Substitutions in a minibinder against a putative bacterial kinase inhibitor

The target is the putative kinase inhibitor of the DLP12 prophage, from bacteria.

Target sequence: MRSFVRGMLLLAALALPEAGFAAEFSLTSPTIKDHSTIGNDHVFNGFGCAGQNVSPQLLWEHAPKDTKSFALTMYDPDAPTGSGWWHWVIFNIAPTVTSLPAGAGKSDSSSAPQGSIQSMTDFGQPGYGGPCPPSGDKPHRYIFTLYALKVDQLPLKPEASGAMVGYYLKQNALAKTSFTGMYGR

Starting binder sequence: SEEERKELEKAKREMRERMRKFMRRFGIKSDAFLREFDEFMEKHGKTVDDAIVAFQTIMIKMNRAVEQ

Predicted structure:
Amino acid sequence: MRSFVRGMLLLAALALPEAGFAAEFSLTSPTIKDHSTIGNDHVFNGFGCAGQNVSPQLLWEHAPKDTKSFALTMYDPDAPTGSGWWHWVIFNIAPTVTSLPAGAGKSDSSSAPQGSIQSMTDFGQPGYGGPCPPSGDKPHRYIFTLYALKVDQLPLKPEASGAMVGYYLKQNALAKTSFTGMYGR
Amino acid sequence: SEEERKELEKAKREMRERMRKFMRRFGIKSDAFLREFDEFMEKHGKTVDDAIVAFQTIMIKMNRAVEQ
Repeated sequence: MRSFVRGMLLLAALALPEAGFAAEFSLTSPTIKDHSTIGNDHVFNGFGCAGQNVSPQLLWEHAPKDTKSFALTMYDPDAPTGSGWWHWVIFNIAPTVTSLPAGAGKSDSSSAPQGSIQSMTDFGQPGYGGPCPPSGDKPHRYIFTLYALKVDQLPLKPEASGAMVGYYLKQNALAKTSFTGMYGR
Repeated sequence: SEEERKELEKAKREMRERMRKFMRRFGIKSDAFLREFDEFMEKHGKTVDDAIVAFQTIMIKMNRAVEQ
């Protein structure tokens, strides 16, 4: 004898806040709040700018668990070039790394994570180059983007341009996260 | 002013040195990119901002030329 007469209310079983406990992949800096002014420590030293040219401390959390490497870029889309300006490019950061100290972007890579590669910026050399926009411009956006990648290494040399690295980042990203610093003078 | 002129000349020297380092790194033997910078600055370059725009534009061109 078949007895299947139960109307089940499936309404309330799993409602509450599973989505609220999923932490997002996030990138922050203790010295640069999102959409805030970049301080003089991080400003370029040269071309009429008198900053310290120190790359900011960066911290990240909640990367996808299948992450095989990280890459970080700093990009100014507002540079008067038609192609923006790549200020910093670093990749092959080990998946166990969750931060970069202030000054990690030294041009000789002496403070970069072991095994990472700093590649060519639009300054014509690897390493962090800080903001130095034309003084006649509105403040520029300086976008820090962290990519969690599905590969342990990109097939690229330090001579690769920001655009070339960016192409490979898009192909290999599991996720990305960003914040924006502002600078004008 | 004299201070502005000194700052302009210093910025131009710094920019040219970066262009030369790039050219050495990538084996660019022609002076054409340096001449383009110098010609722009001679005709139009009155301020450090003018130098920045010229430098950034020419660095983009050099990067594209190397990428082939």

All structures and binding outcomes here are computed predictions, and none has been measured.

What happens with glutamine in place of Thr57, on the binder's third helix?

Prediction: Binding is stronger. Threonine only grazes the target's Pro80 and Thr81, whereas glutamine hydrogen-bonds to the backbone of Pro80. The longer reach of its amide probably explains the gain, which comes even though binder Ile60 loses touch with target Asp122. Gln57 is carried forward.

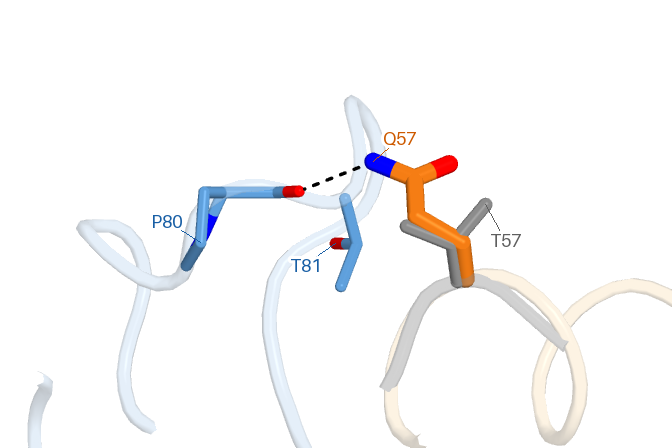
Glutamine (orange) in place of Thr57 (gray), with the target's Pro80 and Thr81 (blue). Throughout, dashed lines are the polar contacts of just the one model drawn; the description keeps to bonds found in a majority of the models.

How does the best design so far respond to leucine in place of Val53 and methionine in place of Glu67, both on the third helix?

Prediction: It comes out far behind. Valine rests against the target's Pro80, which leucine hardly reaches. Glutamate hydrogen-bonds to target Ser161, while the nonpolar methionine finds no lasting partner. Either loss could matter, and this step cannot separate them.

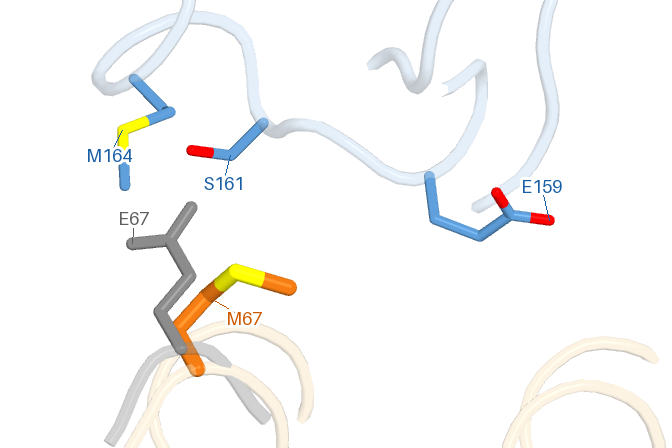
Methionine in place of Glu67, with the target's Glu159, Ser161 and Met164.

What about leucine in place of Met15 together with serine in place of Arg25, on the binder's first helix?

Prediction: Binding is much weaker, and the model cannot place the binder reliably. Beforehand, Met15 lies against target Phe47, while Arg25 leans on target Met120 and forms a salt bridge with Glu159. Serine has neither the length nor the charge for that role, but either substitution could be responsible.

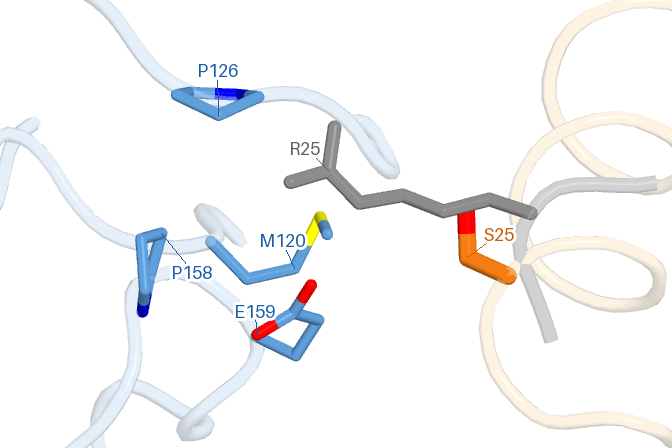
Serine in place of Arg25, with the target's Met120, Pro126, Pro158 and Glu159.

What is the effect of arginine in place of Glu39, on the binder's second helix?

Prediction: The substitution is tolerated, with essentially no change. Neither side chain keeps contact with the target, which probably explains why reversing the charge matters so little. The design retains Glu39.

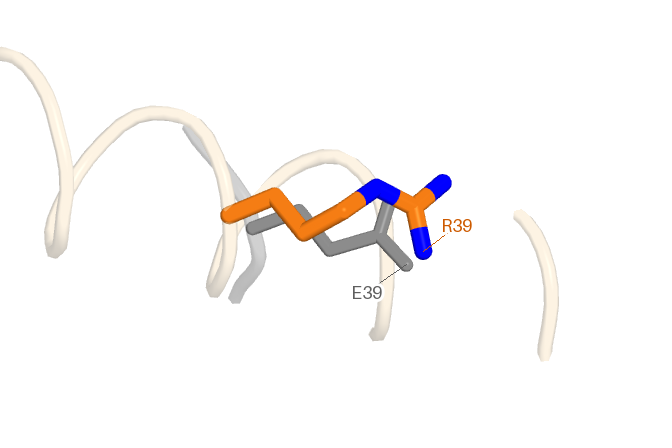
Arginine in place of Glu39, with no target residue near enough to be drawn.

What does leucine in place of Met15 do on its own?

Prediction: It is highly damaging, again leaving no dependable binding arrangement. This substitution is therefore enough to account for the earlier pair's result, and the effect of serine at 25 remains unknown. Methionine's flexible, unbranched chain may fit against the target's Phe47 in a way that branched leucine cannot, although both are hydrophobic.

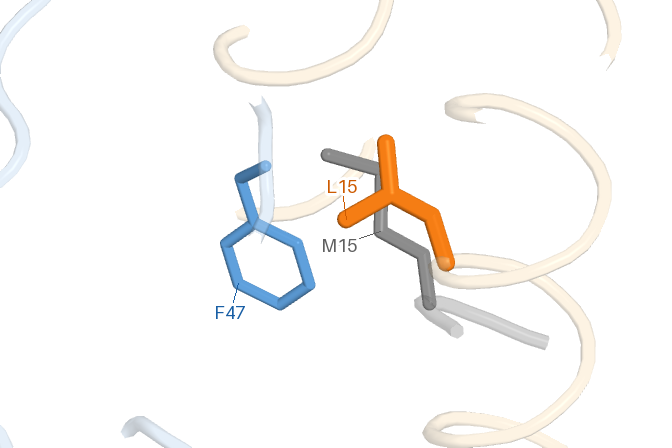
Leucine in place of Met15, with the target's Phe47.

How does the binder fare with methionine in place of Arg18, on the first helix, and tyrosine in place of Gln57?

Prediction: Binding is weaker. Methionine keeps arginine's contacts with the target's Phe44 and Phe47 and adds Phe123, but gives up a hydrogen bond to Gln125. Tyrosine loses the bond to the target's Pro80 backbone and makes no consistent contact instead. Binder Asn63 also loses its hydrogen bond to target Asp122. Giving up the helpful glutamine is a plausible cause, though neither substitution is isolated here.

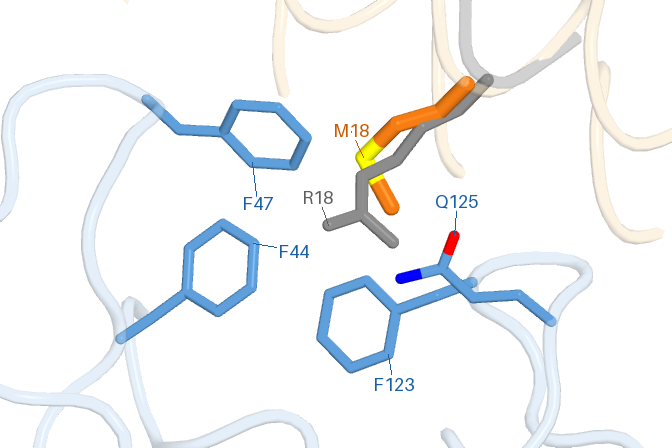
Methionine in place of Arg18, with the target's Phe44, Phe47, Phe123 and Gln125.

What follows from histidine in place of Gln57?

Prediction: The variant falls behind the best design so far. Histidine preserves the hydrogen bond to the target's Pro80 backbone and also touches Thr81, as binder Gln56 now does, so the contacts do not explain the decline. Perhaps a rigid ring fits this loop less comfortably than a flexible amide. Gln57 stays.

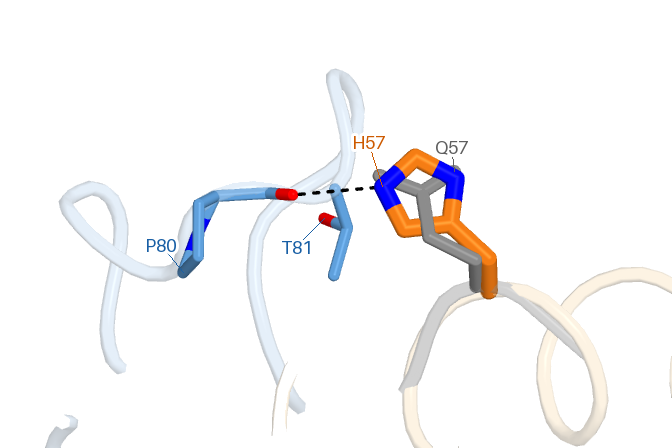
Histidine in place of Gln57, with the target's Pro80 and Thr81.

What happens when the first helix takes phenylalanine in place of Met15 and tyrosine in place of Phe26?

Prediction: Binding is far weaker, with no trustworthy model of the complex. In the best design so far, Met15 meets target Phe47, and Phe26 lies against target Met120 and Glu159. The leucine result makes position 15 a suspect, but the hydroxyl added at 26 could also contribute.

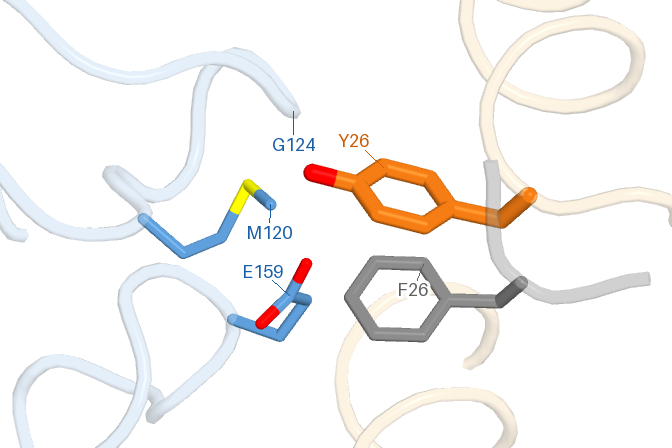
Tyrosine in place of Phe26, with the target's Met120, Gly124 and Glu159.

How does tyrosine in place of Ile60, on the third helix, affect binding?

Prediction: It is very damaging. Isoleucine sits against target Thr81, whereas tyrosine lies against Ser83 and hydrogen-bonds to it. Farther along the helix, binder Asp49 loses its bond to the backbone of target Gly136. The large ring may nudge the helix out of position, at a cost that the new hydrogen bond does not repay.

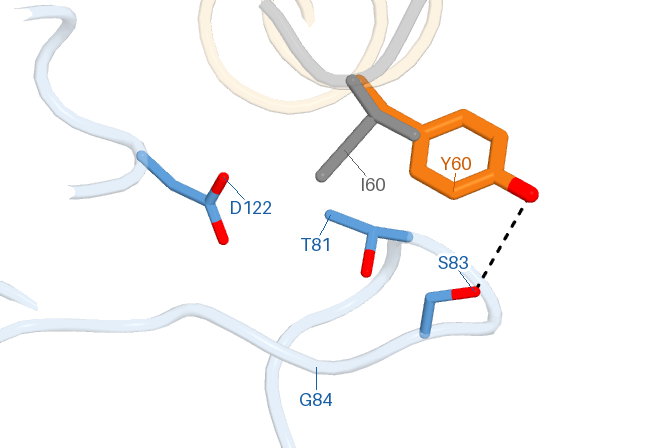
Tyrosine in place of Ile60, with the target's Thr81, Ser83, Gly84 and Asp122.

And proline in place of Asp49, on the same helix?

Prediction: This variant comes out far behind, and its position on the target is uncertain. Aspartate nestles against the target's Pro134 and Ser135, hydrogen-bonds to the Ser135 side chain and the backbones of Ser135 and Gly136, and forms a salt bridge with Arg185. Proline's uncharged ring cannot supply this polar network, which is the likely reason, and it may also strain the binder's backbone.

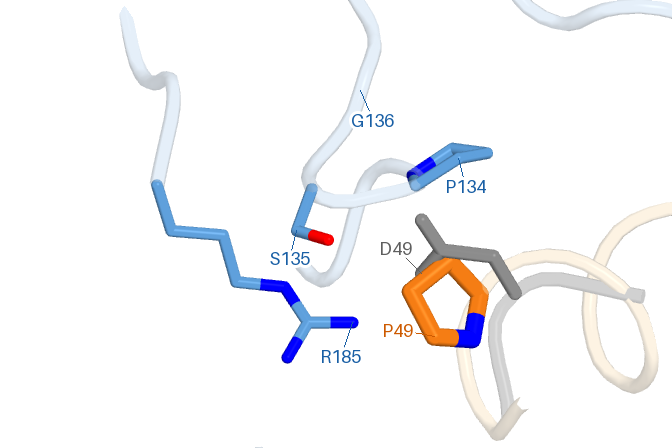
Proline in place of Asp49, laid onto the earlier design's pose, with the target's Pro134, Ser135, Gly136 and Arg185.

What comes of leucine in place of Met59, also on the third helix?

Prediction: Binding is much weaker, and no convincing bound arrangement emerges. Methionine lies against the ring of target Trp85. As at position 15, the longer, more pliable chain seems to suit an aromatic neighbour in a way that leucine does not. Met59 is kept.

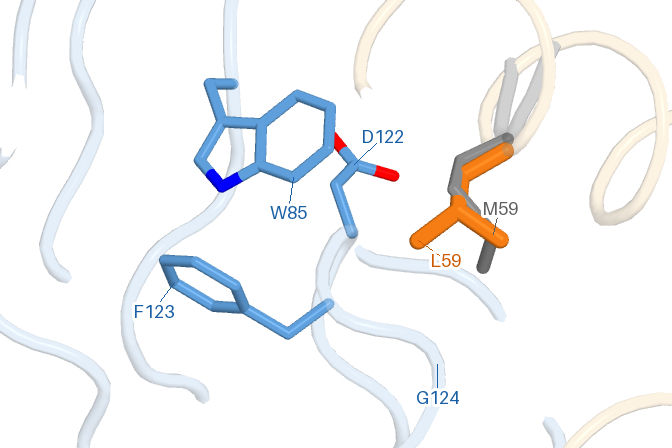
Leucine in place of Met59, with the target's Trp85, Asp122, Phe123 and Gly124.

What does tyrosine in place of Phe22, on the first helix, do?

Prediction: Binding is about the same. Phenylalanine touches the target's Met120 and Gly124, and tyrosine keeps only the contact with Gly124. The ring appears to serve about equally well with or without a hydroxyl, which finds no bonding partner on the target. Phe22 remains.

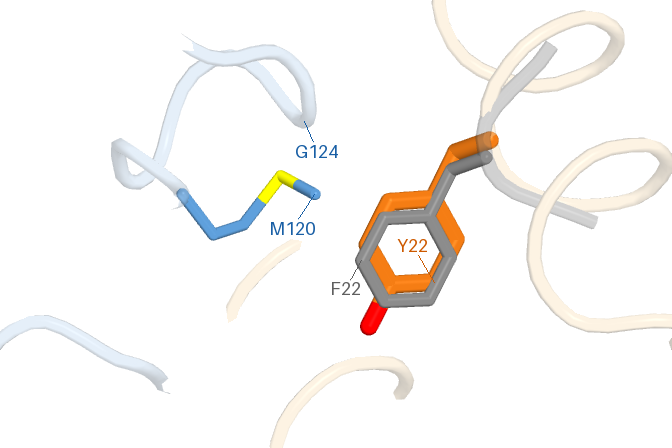
Tyrosine in place of Phe22, with the target's Met120 and Gly124.

How does the design respond to tyrosine in place of Arg18?

Prediction: The substitution is advantageous. Tyrosine keeps the contacts with the target's Phe44 and Phe47, adds Phe123, and rests against Gln125 where arginine makes a hydrogen bond. Binder Ile60 also regains contact with target Asp122. An aromatic ring probably suits this phenylalanine cluster better than a charged group does. Methionine reaches the same phenylalanines, but its pairing with tyrosine at 57 prevents a direct comparison. Tyr18 joins Gln57 in the best design so far.

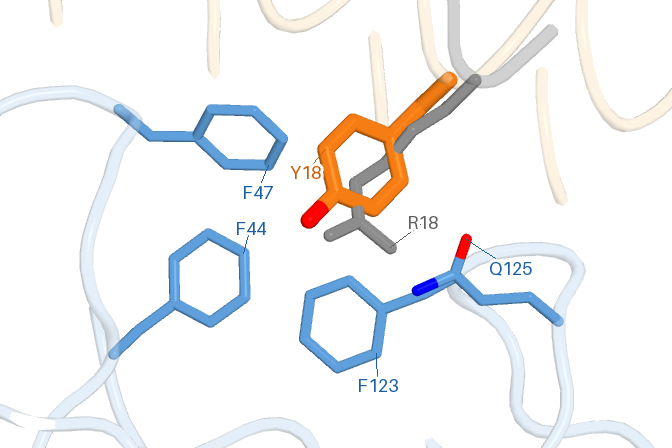
Tyrosine in place of Arg18, with the target's Phe44, Phe47, Phe123 and Gln125.

What is the result of leucine in place of Ala11, on the first helix?

Prediction: Binding is far weaker. Both side chains touch target Phe47, but contacts shift along the helix. Binder Tyr18 leaves target Gln125 and gains a hydrogen bond to the Phe123 backbone, while binder Phe22 and Arg25 both lose target Met120. This suggests that the extra bulk displaces the helix, and Ala11 is retained.

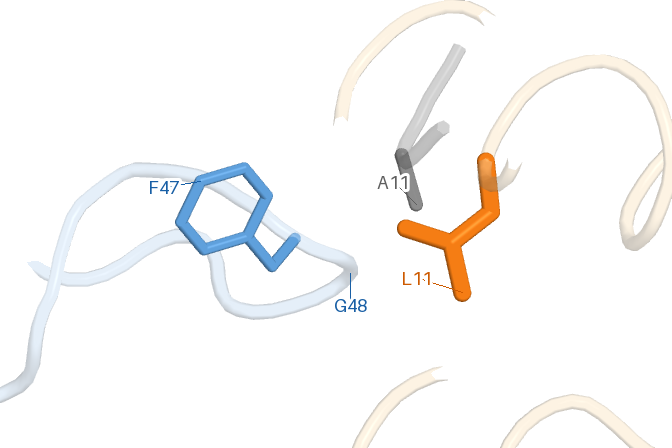
Leucine in place of Ala11, with the target's Phe47 and Gly48.

What happens with methionine in place of Phe26 and histidine in place of Asn63, on the first and third helices respectively?

Prediction: The pair comes out ahead. Methionine keeps phenylalanine's contact with target Glu159 but not with Met120. Asparagine by now only brushes the target's Asp122 and Ser161, whereas histidine lies against Asp122 and hydrogen-bonds to the backbones of Thr121 and Asp122. Binder Ile60 also picks up target Trp85. The new backbone bonds are a plausible source of the gain, but neither substitution is tested alone. Both are kept.

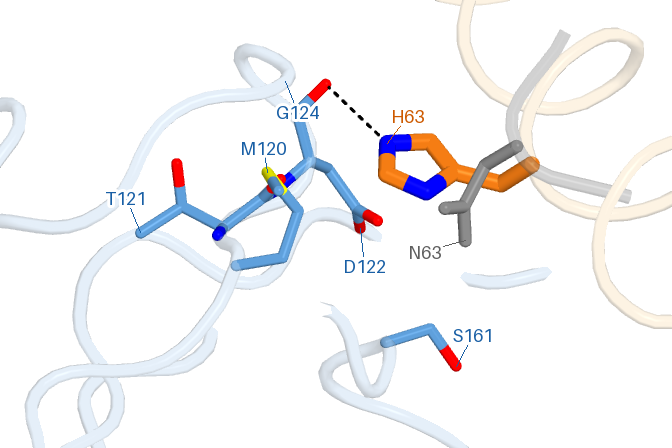
Histidine in place of Asn63, with the target's Met120, Thr121, Asp122, Gly124 and Ser161.

The best design overall carries Tyr18, Met26, Gln57 and His63. Its interface is modelled with confidence, and its predicted binding is much stronger than that of the starting binder.

Final binder sequence: SEEERKELEKAKREMREYMRKFMRRMGIKSDAFLREFDEFMEKHGKTVDDAIVAFQQIMIKMHRAVEQ

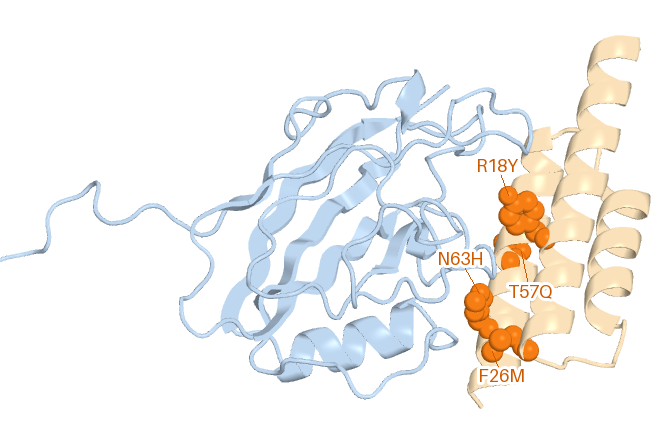
The whole final complex, with the target in pale blue, the binder in pale orange and the side chains that differ from the start as orange spheres.

For this target, the predictions favor closely fitted side chains on the binder's first and third helices, mostly meeting target loops. Around the target's Phe44, Phe47 and Phe123, they favor a small alanine at binder position 11, methionine at 15 and tyrosine at 18. Target Trp85 is best met by keeping Met59, with Ile60 alongside, and either phenylalanine or tyrosine at binder position 22 can cover target Gly124.

The favored polar groups reach the target's backbone: Asp49 at Ser135 and Gly136, with its charge paired to target Arg185, Gln57 at Pro80, and His63 at Thr121 and Asp122. His63 is supported only in combination with Met26. The binder's Arg25, Val53 and Glu67 are reasonable to keep, although their separate contributions are unknown.

The predictions argue against leucine at binder positions 11, 15 and 59, tyrosine at 60, proline at 49 and histidine at 57. At this interface, a similar hydrophobic side chain or an added hydrogen bond does not guarantee a good fit.